Changing a nanobody against a Bartonella acetyltransferase

Target, an acetyltransferase from Bartonella: MDKQILINSDEILLVVYGDDQHIGESGPLDESQILEIVDEADDTVQIFRINPSENSCEDISEDLAEAYIKENFELLYEDSKVDPYIYESNAYHRFLDDIADEKYNDAVYGTYEQQHRLRLCDVL

Starting nanobody, numbered sequentially along the chain: QVQLQESGGGLVQAGGSLRLSCAASGNDFRGYAFGWYRQAPGKERELVASIGKFGSTNYADSVKGRFTISRDNAKNTVYLQMNSLKPEDTAVYYCAAVRKARYSGGSILPDSFDYWGQGTQVTVSS

Predicted complex (target, then binder):
Amino acid sequence: MDKQILINSDEILLVVYGDDQHIGESGPLDESQILEIVDEADDTVQIFRINPSENSCEDISEDLAEAYIKENFELLYEDSKVDPYIYESNAYHRFLDDIADEKYNDAVYGTYEQQHRLRLCDVL
Amino acid sequence: QVQLQESGGGLVQAGGSLRLSCAASGNDFRGYAFGWYRQAPGKERELVASIGKFGSTNYADSVKGRFTISRDNAKNTVYLQMNSLKPEDTAVYYCAAVRKARYSGGSILPDSFDYWGQGTQVTVSS
Repeated sequence: MDKQILINSDEILLVVYGDDQHIGESGPLDESQILEIVDEADDTVQIFRINPSENSCEDISEDLAEAYIKENFELLYEDSKVDPYIYESNAYHRFLDDIADEKYNDAVYGTYEQQHRLRLCDVL
Repeated sequence: QVQLQESGGGLVQAGGSLRLSCAASGNDFRGYAFGWYRQAPGKERELVASIGKFGSTNYADSVKGRFTISRDNAKNTVYLQMNSLKPEDTAVYYCAAVRKARYSGGSILPDSFDYWGQGTQVTVSS
């Protein structure tokens, strides 16, 4: 789970946003640079890694949504406005499920500090 | 929306070090990218270092290996650590900020910045 998303020097990042608008950037780019470029656009829908040498176009939207949530975990909540590629991702839906479970657990078992001995040793 | 105030400039001998600070006031410090510019007498203003919202850093070739930009989101402050200073580093140094930076080749384009500090003088003597 510590994989870093990269665009290699022979690859192209393609960000699709808004109504068929796009940004293209050549590698090399690391994960922070990719997230910052995606943040430049409003309402990003999809993100691709293009490798002309391999004749490939890989949709990396899910991986980037996961990276975004990891970096903004403490600032996100149920009604936060996020771009479509994040809103539609599996990572975002898991995040929402985790929030719902915390609310249930807090209501039934108490806060994180009260639950410490009961759960954190088991799950991490 | 954001106001920037530089500090830490001064007179230093060649080979010495200084640390510049940029205190940002206003909302949402974490939502900004920052840069340090410098302008020497008779020269154009140049971007020396930049740091993105997610921590990506870039440097002008003239300062790579000597200068380090950093940000402390808890203190709403951006820093420029300047080591191995040379007389040609003498300039007024400006802090700048932007919410939606434009990029090329993975680096923030120098004309992206909207908010500027007043500047702090750095003088490096021989």

All structures and binding changes here are computed predictions, and none has been confirmed by measurement.

1. The starting design is the first reference. Its G55, in CDR2, makes a backbone hydrogen bond to target E36. Its Y103, in CDR3, lies against target E36 and I37 and has a backbone hydrogen bond with E40. Imagine a mutant with G55L and Y103R: how would its affinity compare? Result: Predicted affinity is higher, and this mutant becomes the reference. R103 forms salt bridges with target E36 and E40, L55 keeps the backbone bond, and binder F54 gains contact with target D39. A positive charge plausibly suits this acidic helix, though neither change is tested alone.

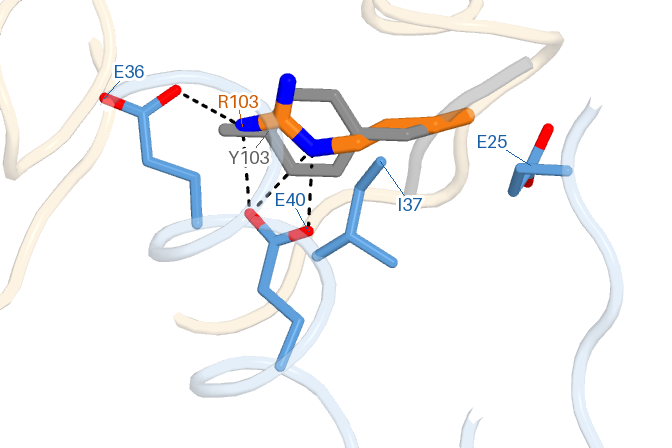
Y103R beside target E25, E36, I37 and E40, with the old side chain in gray, the new one in orange and target residues in blue. Each close-up shows one of several predicted models, with close polar atoms joined by dashes; the text follows the consensus of the predictions, so the two can differ.

2. In CDR2, F54 rests against target S32, L35, E36, D39 and Y68, with backbone hydrogen bonds to S32 and E36. Binder N58 has no steady contact. Does the F54L, N58S mutant show enhanced affinity over the reference? Result: No, predicted affinity is greatly diminished. The mutant cannot be placed reliably on the target. Leucine may fill the space between the target's helices less well than a broad ring, although N58S could also contribute.

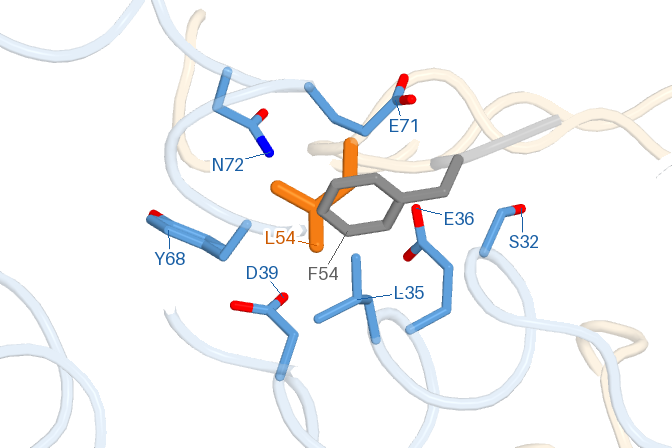
F54L with target S32, L35, E36, D39 and Y68.

3. Binder K53 makes a salt bridge with target D39 and a backbone hydrogen bond to E36, next to the F54 ring that covers target L35 and Y68. Which better describes the K53F, F54R mutant, a stronger binder than the reference or a weaker one? Result: A much weaker one, as predicted, with no dependable bound structure. The loop still has a positive charge and a ring, but in reverse order. This probably takes the charge away from D39 and sets it against a partly nonpolar patch.

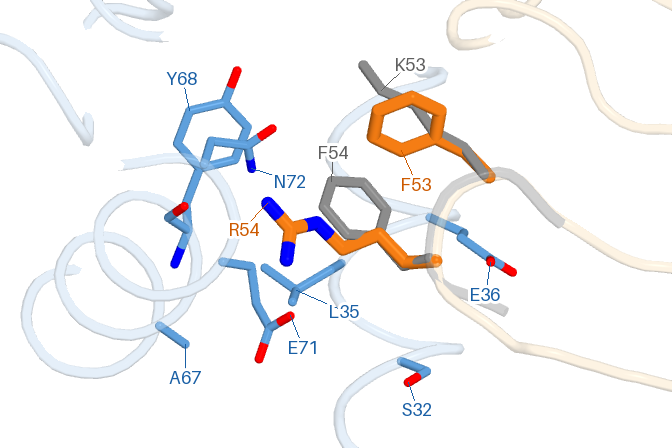
K53F and F54R, laid onto the reference pose, near target S32, L35, E36 and Y68.

4. In CDR3, K100 lies against target E40 and forms a salt bridge with D42, while S104 only grazes target E25. Suppose the binder carries K100R and S104P: how would its affinity compare? Result: Predicted affinity is far lower, and the binding position is uncertain. Arginine keeps the charge but alters its reach and shape. Proline restricts the backbone right beside binder R103. Either could disturb the loop's fit.

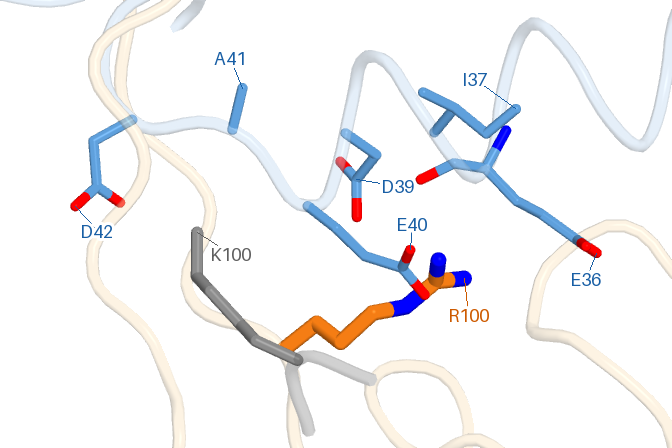
K100R, laid onto the reference pose, near target D39, E40 and D42.

5. In CDR2, G52 makes only faint contact with target E36. Binder S56 sits against target S32 and Q33 and hydrogen bonds to E36 through both backbone and side chain. Do G52H and S56H enhance affinity? Result: No, it is predicted to fall sharply, and no convincing complex emerges. Histidine rings may crowd a loop that runs close to the target helix, and the serine hydroxyl that bonds to E36 is gone.

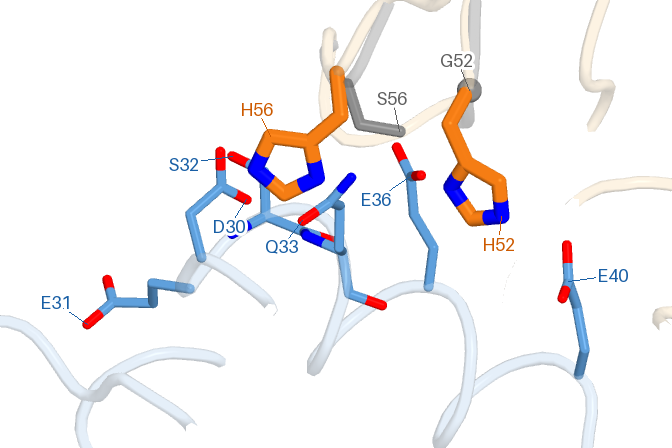
G52H and S56H, laid onto the reference pose, near target S32, Q33 and E36.

6. Binder L55 makes a backbone hydrogen bond to target E36, and binder R103 pairs with target E36 and E40. Is the L55H, R103K mutant a stronger binder than the reference or a weaker one? Result: It is predicted to be much weaker, and its placement is unresolved. Lysine keeps the charge but lacks arginine's broad, flat tip, which may be needed to span the glutamates. Histidine at 55 could equally be responsible.

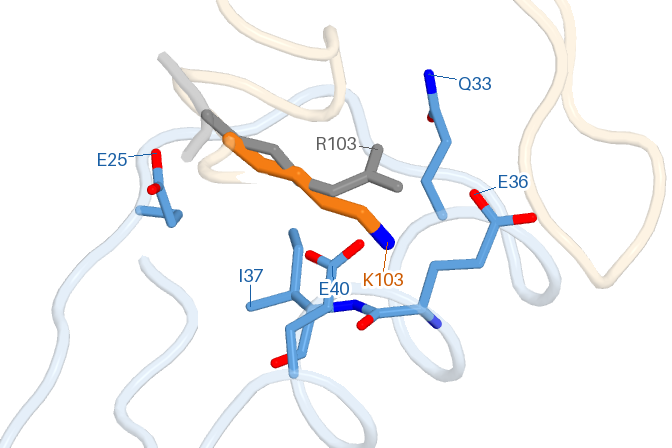
R103K, laid onto the reference pose, near target E36, I37 and E40.

7. R30, in CDR1, leans on target L75, and binder F54 lies across target S32, L35, E36, D39 and Y68. Imagine changing these with R30M and F54R: how would affinity compare? Result: The computed affinity is far lower, with no trustworthy binding arrangement. Methionine could in principle suit a leucine neighbour, but its effect is not isolated. F54R also appears in mutant 3, which suggests that a charge is a poor substitute for this ring, even on an acidic target.

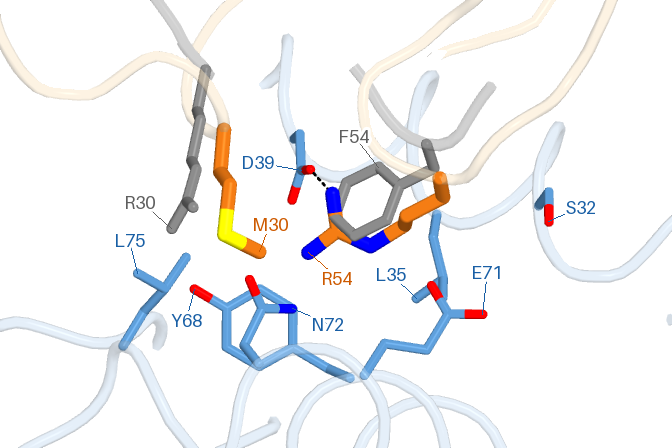
R30M and F54R with target L35, D39, Y68, E71 and L75.

8. Binder K53 supplies the salt bridge to target D39, and G106, in CDR3, brushes target L29 and Q33. Does the K53I, G106T mutant show enhanced affinity? Result: No, predicted binding is greatly diminished, and the model settles on no clear position. Isoleucine cannot pair with D39, while threonine adds a branched side chain where the loop may need glycine's flexibility.

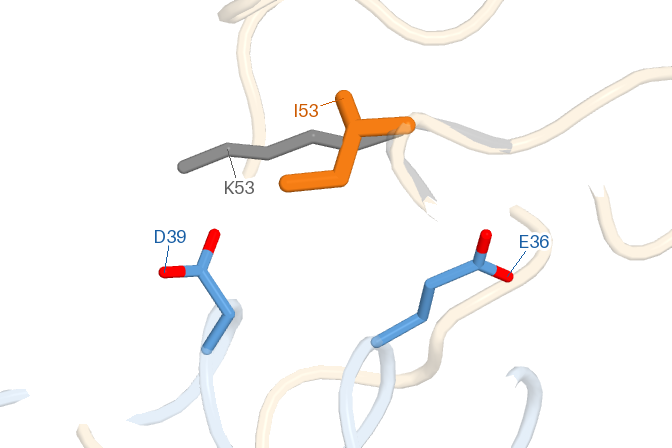
K53I, laid onto the reference pose, beside target E36 and D39.

9. Binder G52 lightly touches target E36, and G105, in CDR3, makes a backbone hydrogen bond to E25 on a target strand. Which describes the G52V, G105L mutant, stronger or weaker than the reference? Result: Far weaker in the prediction, with no reliable picture of the complex. Glycine permits close approaches and backbone angles that other residues resist, so the added bulk may distort either loop.

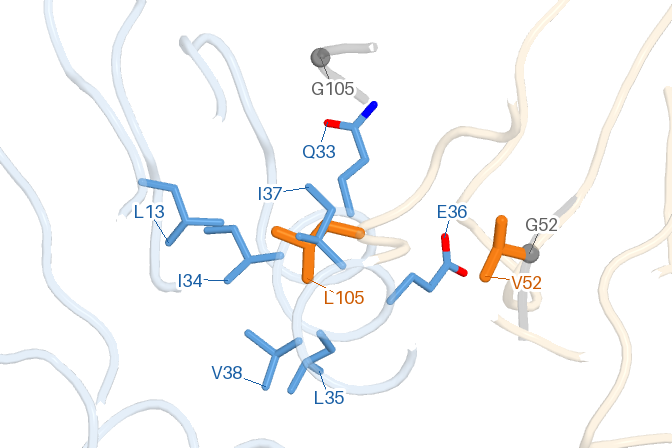
G52V and G105L, laid onto the reference pose, near target Q33, E36 and I37.

10. Binder K53 and L55 both make backbone hydrogen bonds to target E36, and K53 also pairs with D39. Picture a mutant with K53Y and L55H: how would its affinity compare? Result: Predicted affinity is much lower, and the bound position remains in doubt. Like phenylalanine and isoleucine before it, tyrosine at 53 removes the charge facing D39. That is a plausible cause, but L55H is shared with mutant 6 and may be harmful too.

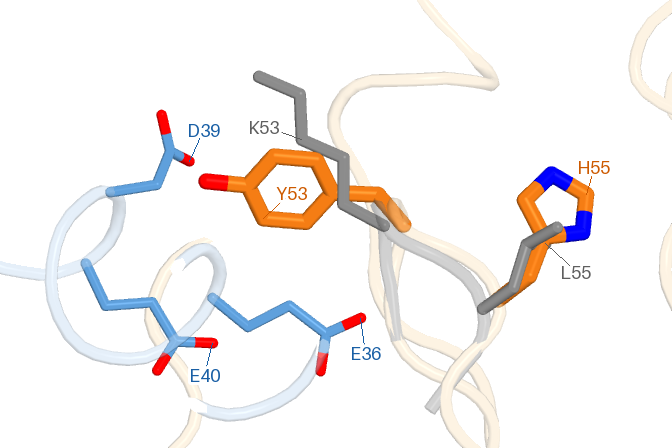
K53Y and L55H, laid onto the reference pose, near target E36, D39 and E40.

11. Binder F54 contacts target S32, L35, E36, D39 and Y68, whereas S107, in CDR3, has no steady partner. Do F54Y and S107Q enhance affinity over the reference? Result: Yes, predicted affinity is enhanced, and this mutant becomes the reference. Y54 keeps the backbone bonds and most ring contacts, now lying against target E71 in place of Y68. It also adds hydrogen bonds to target D39 and N72. Q107 still has no steady partner, so the new hydroxyl is the likelier explanation, although it is not tested alone.

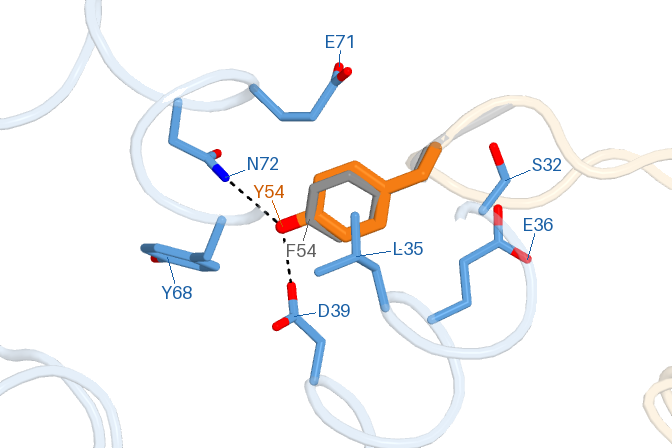
F54Y with target S32, L35, E36, D39, Y68, E71 and N72.

12. Binder K53 bonds to target E36 through the backbone and to D39 through its charge, while binder Y54 hydrogen bonds to target D39 and N72. Is the K53P, Y54F mutant a stronger binder or a weaker one? Result: A far weaker one is predicted, and it cannot be positioned with confidence. Phenylalanine gives up the hydroxyl but is accommodated in the earlier references. Suspicion therefore falls more on proline, which removes both the charge and the backbone NH.

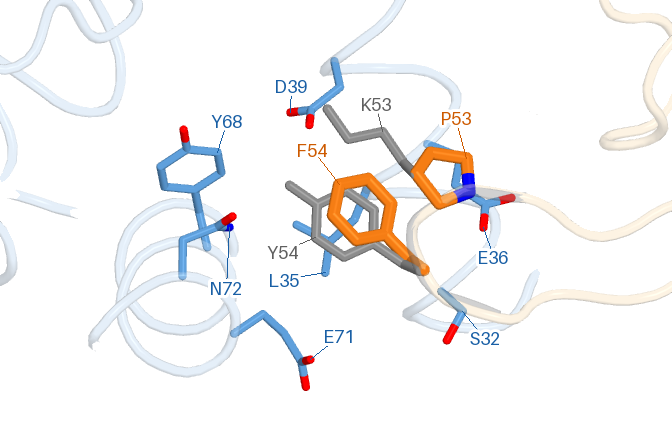
K53P and Y54F, laid onto the reference pose, near target E36, D39, E71 and N72.

13. In CDR3, S104 skims target E25, and G106 makes slight contact with target E25, L29, Q33 and I37. Imagine the S104K, G106Y mutant: how would its affinity compare? Result: Predicted affinity is far lower. Y106 settles against target L29, Q33 and I37, but K104 still only skims E25. Elsewhere, binder R30 gains a salt bridge to target E74, and binder S56 and R103 add contacts with target E36. However, binder Y54 loses its hydrogen bond and contact with target D39, and L55 loses its backbone bond to E36. The added bulk may shift the binder and loosen CDR2, a cost the new contacts apparently do not repay.

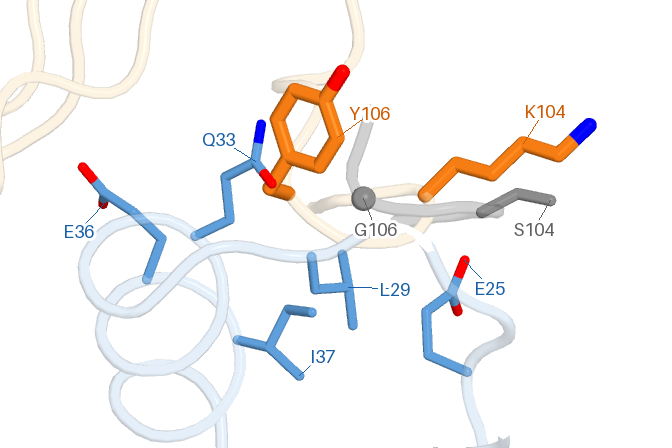
S104K and G106Y with target E25, L29, Q33, E36 and I37.

14. Binder Y54 lies against target S32, L35, E36, D39 and E71 and hydrogen bonds to D39 and N72. Binder R103 pairs with target E36 and E40. Does the Y54H, R103S mutant show enhanced affinity? Result: No, computed affinity drops steeply, and no credible binding mode is found. Histidine has a shorter reach than tyrosine, and serine cannot form salt bridges, so both loops probably lose some hold.

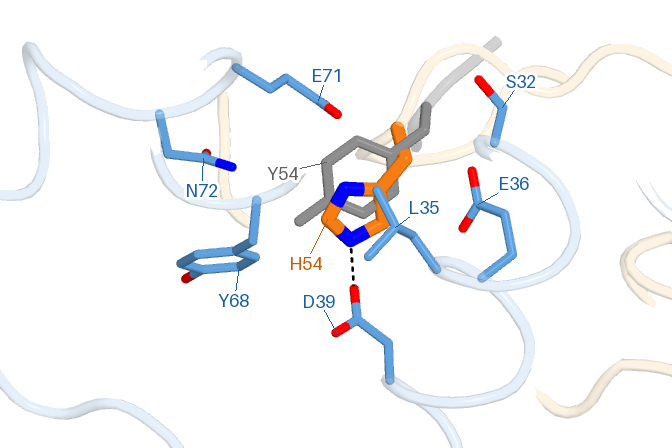
Y54H with target S32, L35, E36, D39, E71 and N72.

15. Binder Y54 offers a ring to target L35 and hydrogen bonds to D39 and N72, while binder G106 passes lightly over target E25, L29, Q33 and I37. Which describes the Y54N, G106T mutant, stronger or weaker than the reference? Result: Much weaker by prediction, with no secure placement on the target. Asparagine can form hydrogen bonds but probably cannot fill the ring's space. G106T, also present in mutant 8, may add to the loss.

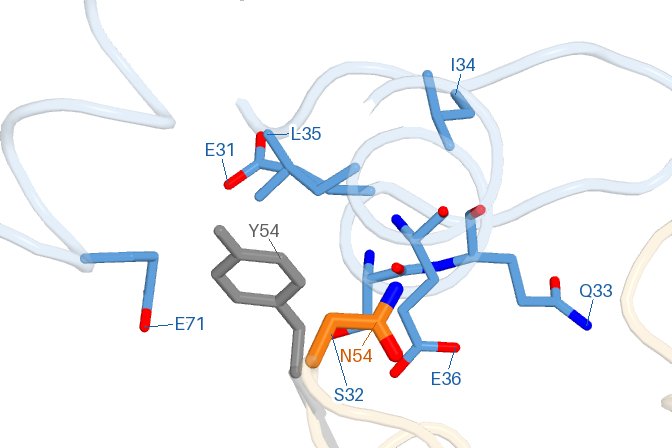
Y54N, laid onto the reference pose, near target S32, L35, E36 and E71.

The best design overall is mutant 11, which carries F54Y, G55L, Y103R and S107Q. It is predicted to bind far better than the starting design, and its interface is modelled with moderate confidence.

Final nanobody: QVQLQESGGGLVQAGGSLRLSCAASGNDFRGYAFGWYRQAPGKERELVASIGKYLSTNYADSVKGRFTISRDNAKNTVYLQMNSLKPEDTAVYYCAAVRKARRSGGQILPDSFDYWGQGTQVTVSS

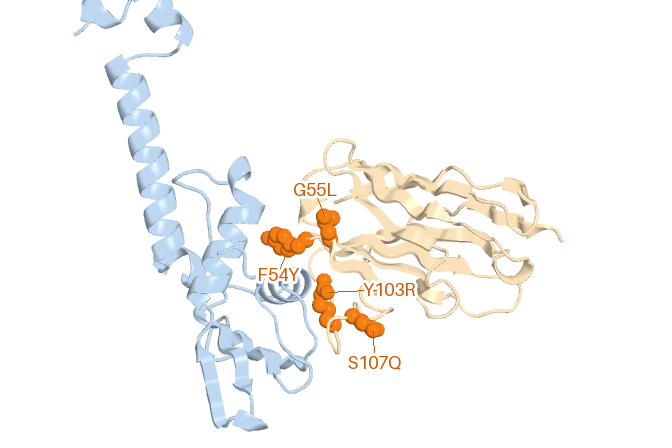
The final complex, with the target in pale blue, the binder in pale orange and the side chains that differ from the start as orange spheres.

The predictions favor a binder that meets the target's acidic surface with well-placed positive charges: K53 for target D39, K100 for target D42, and R103 for target E36 and E40. At binder position 54 they favor a large aromatic ring against target S32 and L35, preferably tyrosine, which also hydrogen bonds to target D39 and N72. Target E36 is the hub, making backbone hydrogen bonds with binder residues 53 to 56 and a further bond with the small hydroxyl side chain of S56. At the edges, binder R30 rests on target L75 and binder G105 bonds to target E25. L55 and Q107 are carried along without a clear side-chain role.

The predictions argue against removing the charge at binder position 53, putting a smaller or charged residue at 54, enlarging the glycines at 52, 105 and 106, or placing proline at 53 or 104. Even exchanges between lysine and arginine at 100 and 103 appear in mutants predicted to bind far worse. Because every mutant combines two changes, these preferences are inferences from pairs and remain tentative for any single position.